Engineer: The most distinctive residue at this site is an exposed tryptophan, one of an adjacent pair on a helix of the target, an ankyrin repeat protein from Moumouvirus.

The target sequence, possibly a single domain: MDNASRFGNINTLNWWLNSGLKLEYSENSIALCYGDSRDVLNWWINSDLTIKIPNNIIPLLCKEKNVIMLDWWLKSGLKFKFDSDEILRIIYNDLDPDNYHNILKCFENNHIKLGEYKE

The starting minibinder: SRSKRILIEMAKDPLVLDPAEYIYKAVEAGDSDLVYRVVSHMRKSPLFDDFADDLDRVENAFSAEN

How do they meet?

Analyst: That tryptophan is the target's Trp15. The binder's second and third helices and nearby loops cover it and reach along the target from Met1 to Glu24. All structures and binding effects here are computed, and would need experiments to confirm them.

Engineer: What does Phe48→Arg do? The binder's Phe48 sits in a loop, against target Trp15.

Analyst: Computed binding goes down sharply, and the mutant has no reliable bound arrangement. A flexible, charged side chain is probably a poor substitute for a ring against that tryptophan.

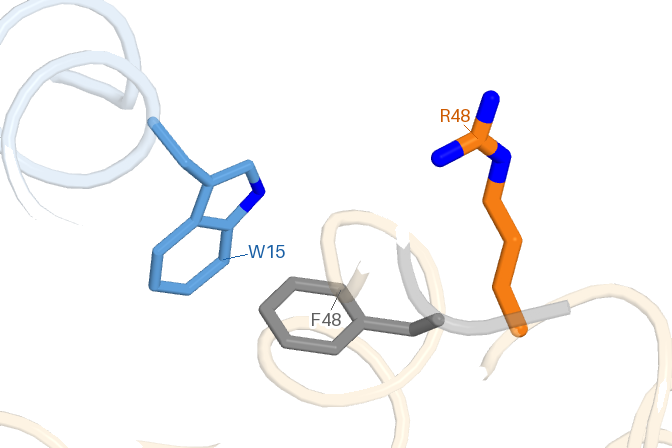
Phe48→Arg is overlaid on the earlier pose near target Trp15, with the old side chain gray, the new one orange and target residues blue. Each close-up shows one of several predicted models, with close polar atoms joined by dashes; some don't hold up in repeat predictions, and the text doesn't count them.

Engineer: And Val38→Ile, in the third helix, where valine rests on target Leu21?

Analyst: Predicted binding is greatly reduced, with no dependable placement of the binder. Isoleucine adds only one carbon, so space may be tight here. The starting design remains the running best.

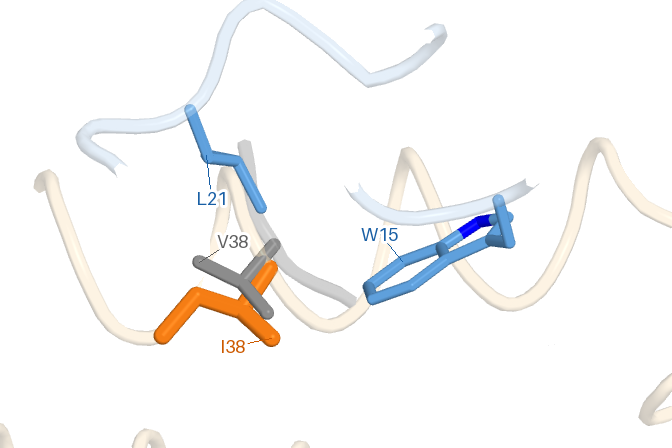
Val38→Ile is shown with target Trp15 and Leu21.

Engineer: In the same helix, His41 hydrogen-bonds through its backbone to target Trp15, and also bonds to the backbone of target Ser19. What about His41→Ala?

Analyst: Computed binding goes up, and this mutant becomes the running best. Alanine keeps the bond to Trp15, while the Ser19 bond disappears, as does a salt bridge from binder Lys25 to target Glu24. Those losses don't explain a gain. Perhaps a small, helix-favoring residue simply sits more easily beside the tryptophan.

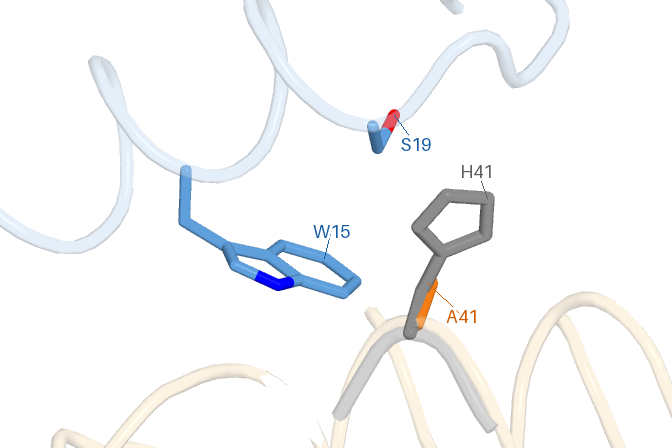
His41→Ala is shown with target Trp15 and Ser19.

Engineer: With Ala41 in place, what about Leu17→His plus Leu34→Arg? Leu17, in the second helix, lies against target Asn3, and Leu34, in the third, grazes target Leu21.

Analyst: Predicted binding is reduced. His17 still meets Asn3, and Arg34 forms a salt bridge with target Glu24, but binder Asp18 loses a hydrogen bond to Asn3. The new charge pair evidently isn't enough, though neither edit can be blamed alone.

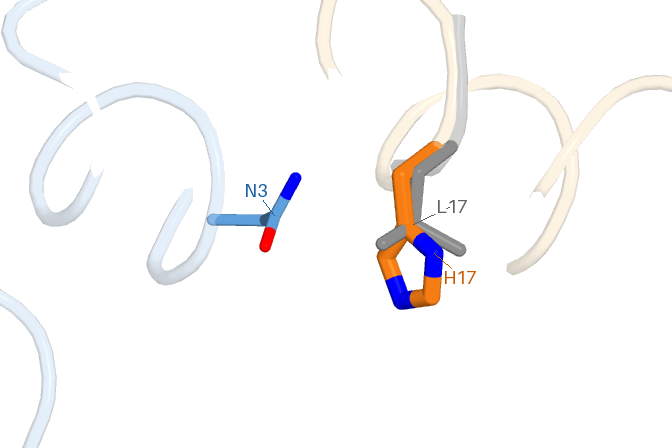
Leu17→His is shown with target Asn3.

Engineer: How does Lys25→Ile with Leu34→Val fare? Lys25, in the second helix, now only brushes target Glu24, and Leu34 only brushes target Leu21.

Analyst: There is a large drop in computed binding, and no trustworthy pose. Such light contacts hardly account for it. Both new residues branch close to the backbone, which may strain their helices, and a positive charge near Glu24 is gone.

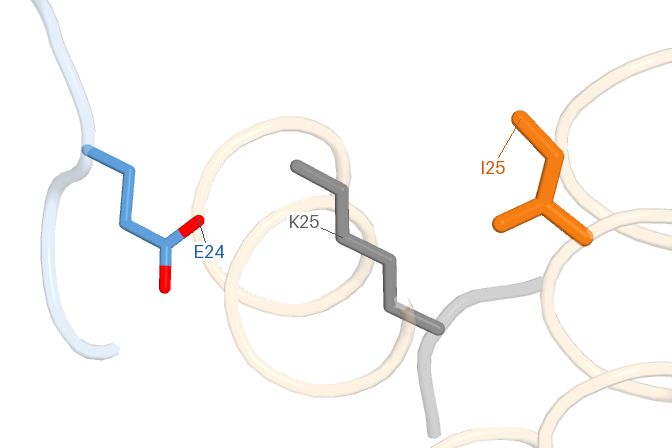
Lys25→Ile is overlaid on the earlier pose near target Glu24.

Engineer: Take Leu15→Phe with Pro19→Ile. The binder's Leu15, in a loop, skims target Asn9 and Thr12. Pro19, in the second helix, lies on target Trp15 and Trp16.

Analyst: Predicted binding is improved, so both edits join Ala41 in the running best. Phe15 settles against Asn9, and Ile19 covers both tryptophans. Binder Tyr22 gains contact with target Leu21 and the bridge from Lys25 to target Glu24 returns, while binder Asp18 leaves Trp16 and binder Leu47 leaves Thr12. Larger nonpolar side chains plausibly fill the interface better, but the credit belongs to the pair.

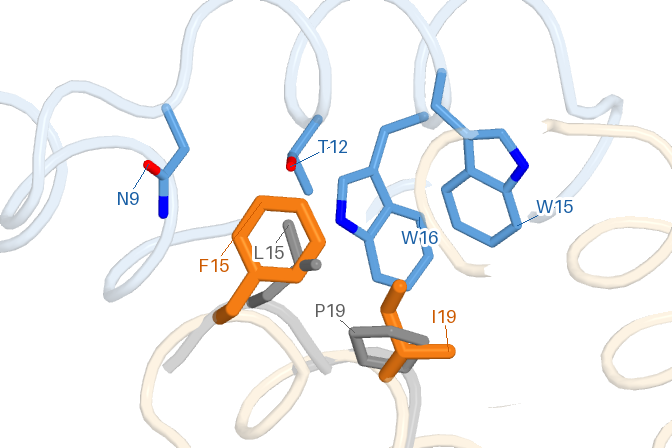
Pro19→Ile and Leu15→Phe are shown with target Asn9, Thr12, Trp15 and Trp16.

Engineer: What about Phe15→Glu with Tyr22→Phe? Phe15 leans on target Asn9. Tyr22, in the second helix, touches target Trp16, Leu21 and Glu24 and hydrogen-bonds to the backbone of target Lys22.

Analyst: Computed binding goes down steeply. Glu15 scarcely reaches Asn9 and Thr12. Phe22 keeps the ring contacts but, lacking a hydroxyl, loses the hydrogen bond. Either the lost packing or the lost bond could be responsible.

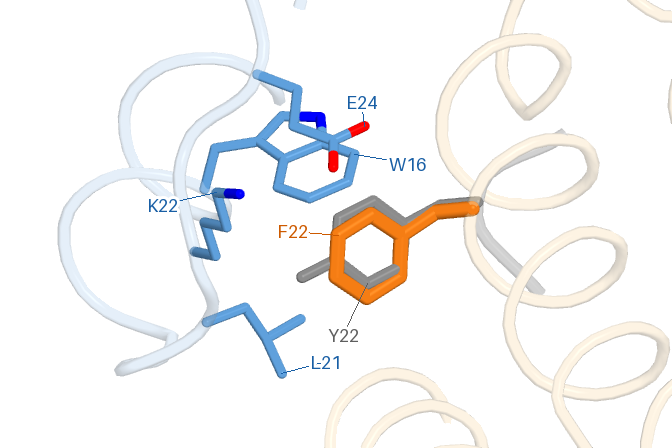
Tyr22→Phe is shown with target Trp16, Leu21, Lys22 and Glu24.

Engineer: And Asp18→Leu with Tyr22→Leu? Tyr22 has those same contacts. Asp18, also in the second helix, sits against target Met1 and Asn3, bonding to Asn3 and to the backbones of Met1, Asn3 and Ala4.

Analyst: Predicted binding is heavily reduced, and no convincing complex emerges. Aspartate suits the start of a target helix, where backbone NH groups lack partners. Leucine's side chain can replace neither those bonds nor the tyrosine's, so the pair probably removes polar anchors at both ends of the site.

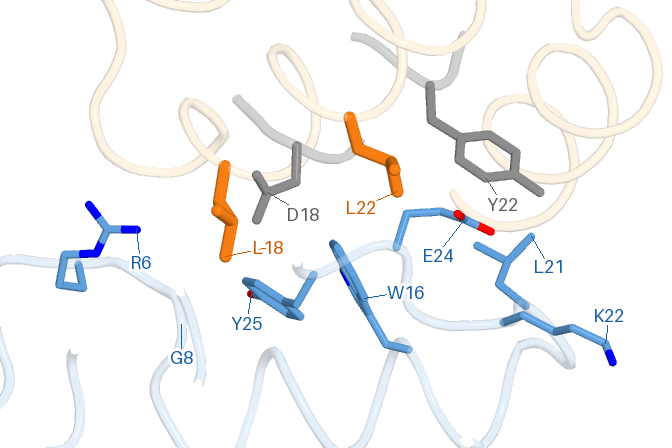
Asp18→Leu and Tyr22→Leu are shown with target Arg6, Gly8, Trp16, Leu21, Lys22, Glu24 and Tyr25.

Engineer: Met42, in the third helix, and Phe48 both press on target Trp15. What happens with Met42→Ile plus Phe48→Ile?

Analyst: Computed binding goes down a long way. Ile42 still touches Trp15, but Ile48 makes no lasting target contact, and binder Ala41 stops packing on the tryptophan. Binder Leu47 moves onto Trp15 and binder Asp18 onto target Trp16, apparently without compensating. Being nonpolar may not suffice here if the shape differs.

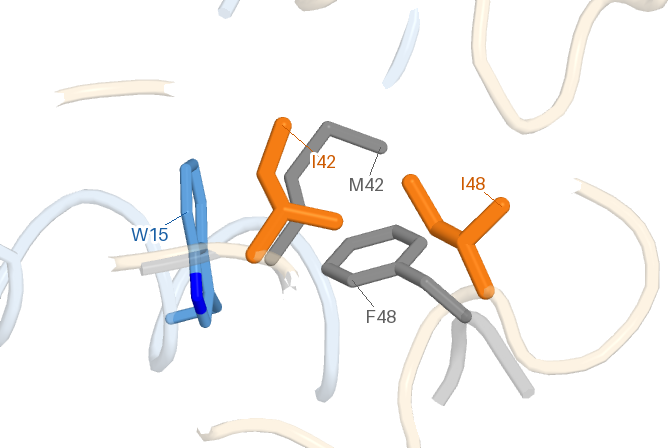
Met42→Ile and Phe48→Ile are shown with target Trp15.

Engineer: How does Val38→Ile behave in the present running best, where valine still rests on target Leu21?

Analyst: Predicted binding is reduced. This time there is a pose, with Ile38 on Leu21, but binder Leu17 loses target Asn3, and binder Tyr22 and Lys25 both lose target Glu24. The extra bulk may nudge the binder enough to loosen contacts elsewhere.

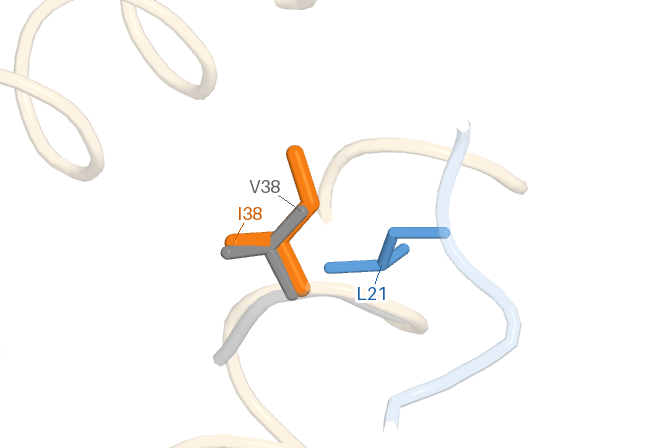
Val38→Ile is shown with target Leu21.

Engineer: And Phe48→Arg in this background, again replacing the ring against target Trp15?

Analyst: Down goes computed binding. Arg48 finds no stable partner on the target, and binder Ala41 loses its backbone bond to Trp15. Binder Ser45 picks up a backbone bond to that tryptophan, binder Arg37 meets target Leu21, and binder Asp18 meets target Trp16. The interface seems to rearrange without making up for the ring.

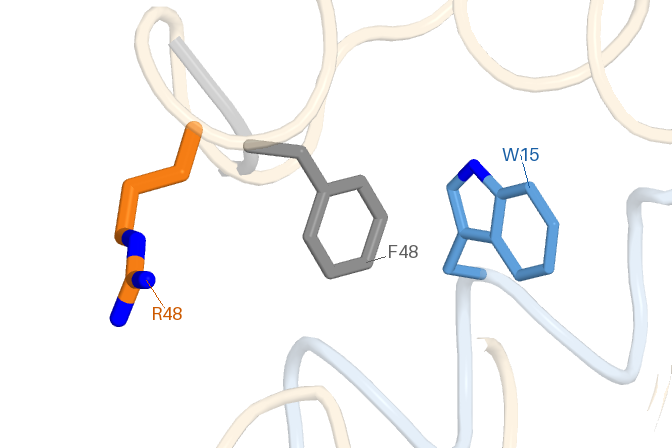
Phe48→Arg is shown with target Trp15.

Engineer: What does Val38→Trp do to the valine's spot against target Leu21?

Analyst: Predicted binding is sharply reduced, and the binder has no credible position on the target. As with isoleucine, crowding is the likely cause, since both replacements are bigger than valine.

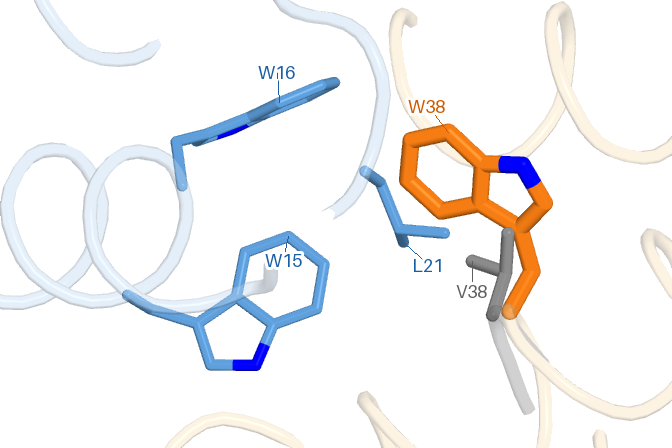
Val38→Trp is shown with target Trp15, Trp16 and Leu21.

Engineer: What about Phe48→Ala, trading the ring on target Trp15 for a methyl group?

Analyst: Computed binding goes down by a wide margin. Ala48 has no consistent target contact. Binder Ser45 and Pro46 close in on Trp15, and Pro46 reaches target Asn11 while binder Leu47 loses it. Arginine, isoleucine and alanine all fail to hold the contact, which suggests that the phenyl ring's size and flat face matter.

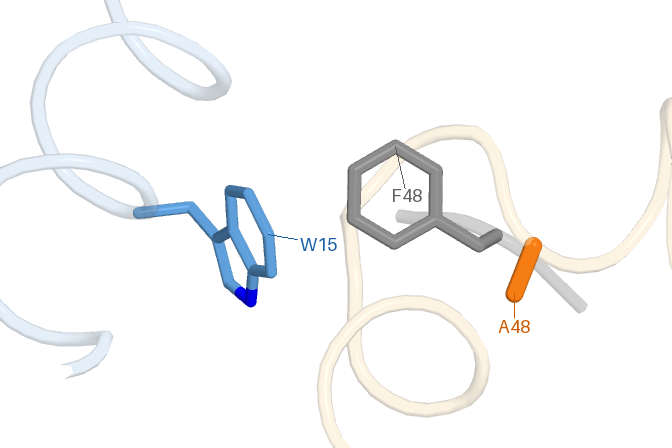
Phe48→Ala is shown with target Trp15.

Engineer: How about Tyr22→His alone? Tyrosine spans target Trp16, Leu21 and Glu24 and bonds to the backbone of target Lys22.

Analyst: This mutant's predicted binding is reduced. His22 retains only Trp16. Although aromatic and able to hydrogen-bond, histidine is probably too short to cover the patch and reach that backbone.

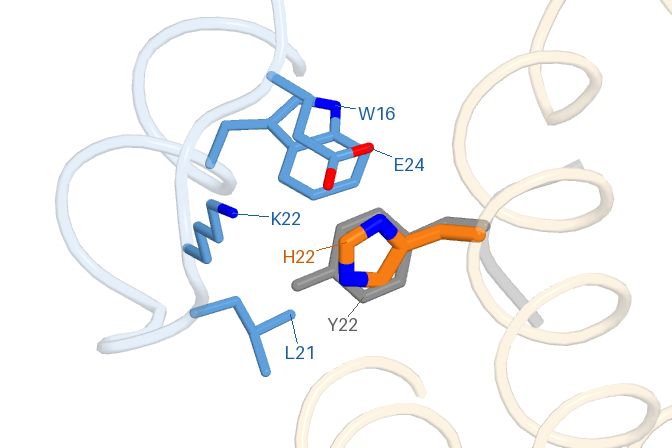
Tyr22→His is shown with target Trp16, Leu21, Lys22 and Glu24.

Engineer: Ser45, in a binder loop, is just within reach of target Trp15. What comes of Ser45→Val?

Analyst: Predicted binding is essentially unchanged, so the running best keeps serine. Val45 does pack against Trp15, but an added contact at the margin of an already covered ring may be worth little.

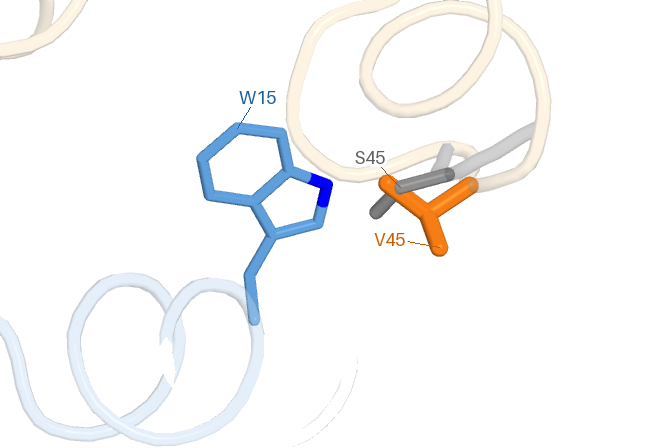
Ser45→Val is shown with target Trp15.

Engineer: And Leu47→Ala, in that same loop, where leucine lies against target Asn11?

Analyst: Computed binding goes down. Ala47 keeps no regular contact with the target. Leucine's length likely supplies useful surface contact, even against a polar residue.

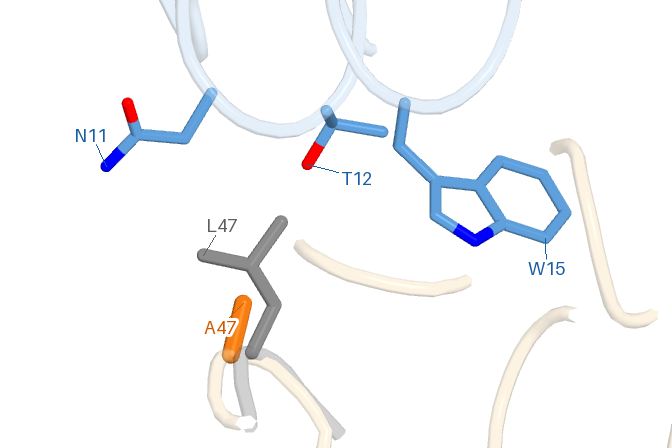
Leu47→Ala is shown with target Asn11, Thr12 and Trp15.

Engineer: What about Asp18→His with Met42→Phe? Asp18 bonds to target Met1, Asn3 and Ala4, and Met42 lies on target Trp15.

Analyst: Predicted binding is much reduced, with no well-defined complex. Histidine is unlikely to reproduce the carboxylate's bonds, and a rigid phenylalanine may not fit where methionine bends. Their separate effects are unknown.

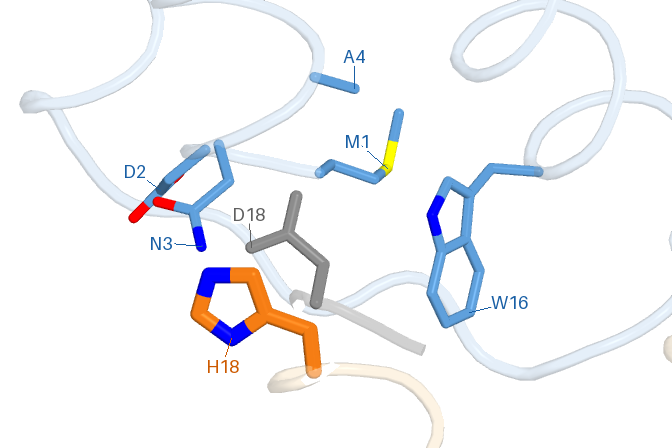
Asp18→His is shown with target Met1, Asp2, Asn3, Ala4 and Trp16.

Engineer: Which design comes out best overall?

Analyst: The one carrying Leu15→Phe, Pro19→Ile and His41→Ala. Its predicted binding is greatly improved over the start, and its interface is modelled with confidence.

Its sequence: SRSKRILIEMAKDPFVLDIAEYIYKAVEAGDSDLVYRVVSAMRKSPLFDDFADDLDRVENAFSAEN

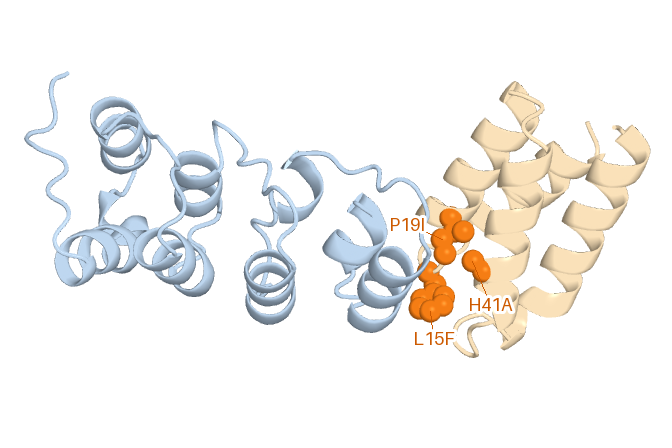
The final complex has the target in pale blue, the binder in pale orange, and side chains that differ from the start as orange spheres.

Engineer: So what does this target want from a binder?

Analyst: The predictions favor a fitted nonpolar cover for target Trp15, made of binder Ile19, a small Ala41, Met42 and an aromatic Phe48. Ile19 also reaches target Trp16, and binder Val38 suits target Leu21. Around that core, binder Leu47 meets target Asn11 and binder Phe15 meets target Asn9, though Phe15 and Ile19 are supported only as a pair.

They also favor polar anchors at the ends. Binder Tyr22 offers a ring to target Trp16 and Leu21 and a hydroxyl to the backbone of target Lys22, with binder Lys25 pairing with target Glu24 nearby. Binder Asp18 holds the target's N-terminal backbone, although it is only ever replaced alongside another edit.

On these predictions, avoid enlarging binder position 38, removing the ring at 48, shortening 22 or 47, or giving up the carboxylate at 18. And don't assume that an extra contact raises computed binding, since valine at 45 adds one to no clear effect.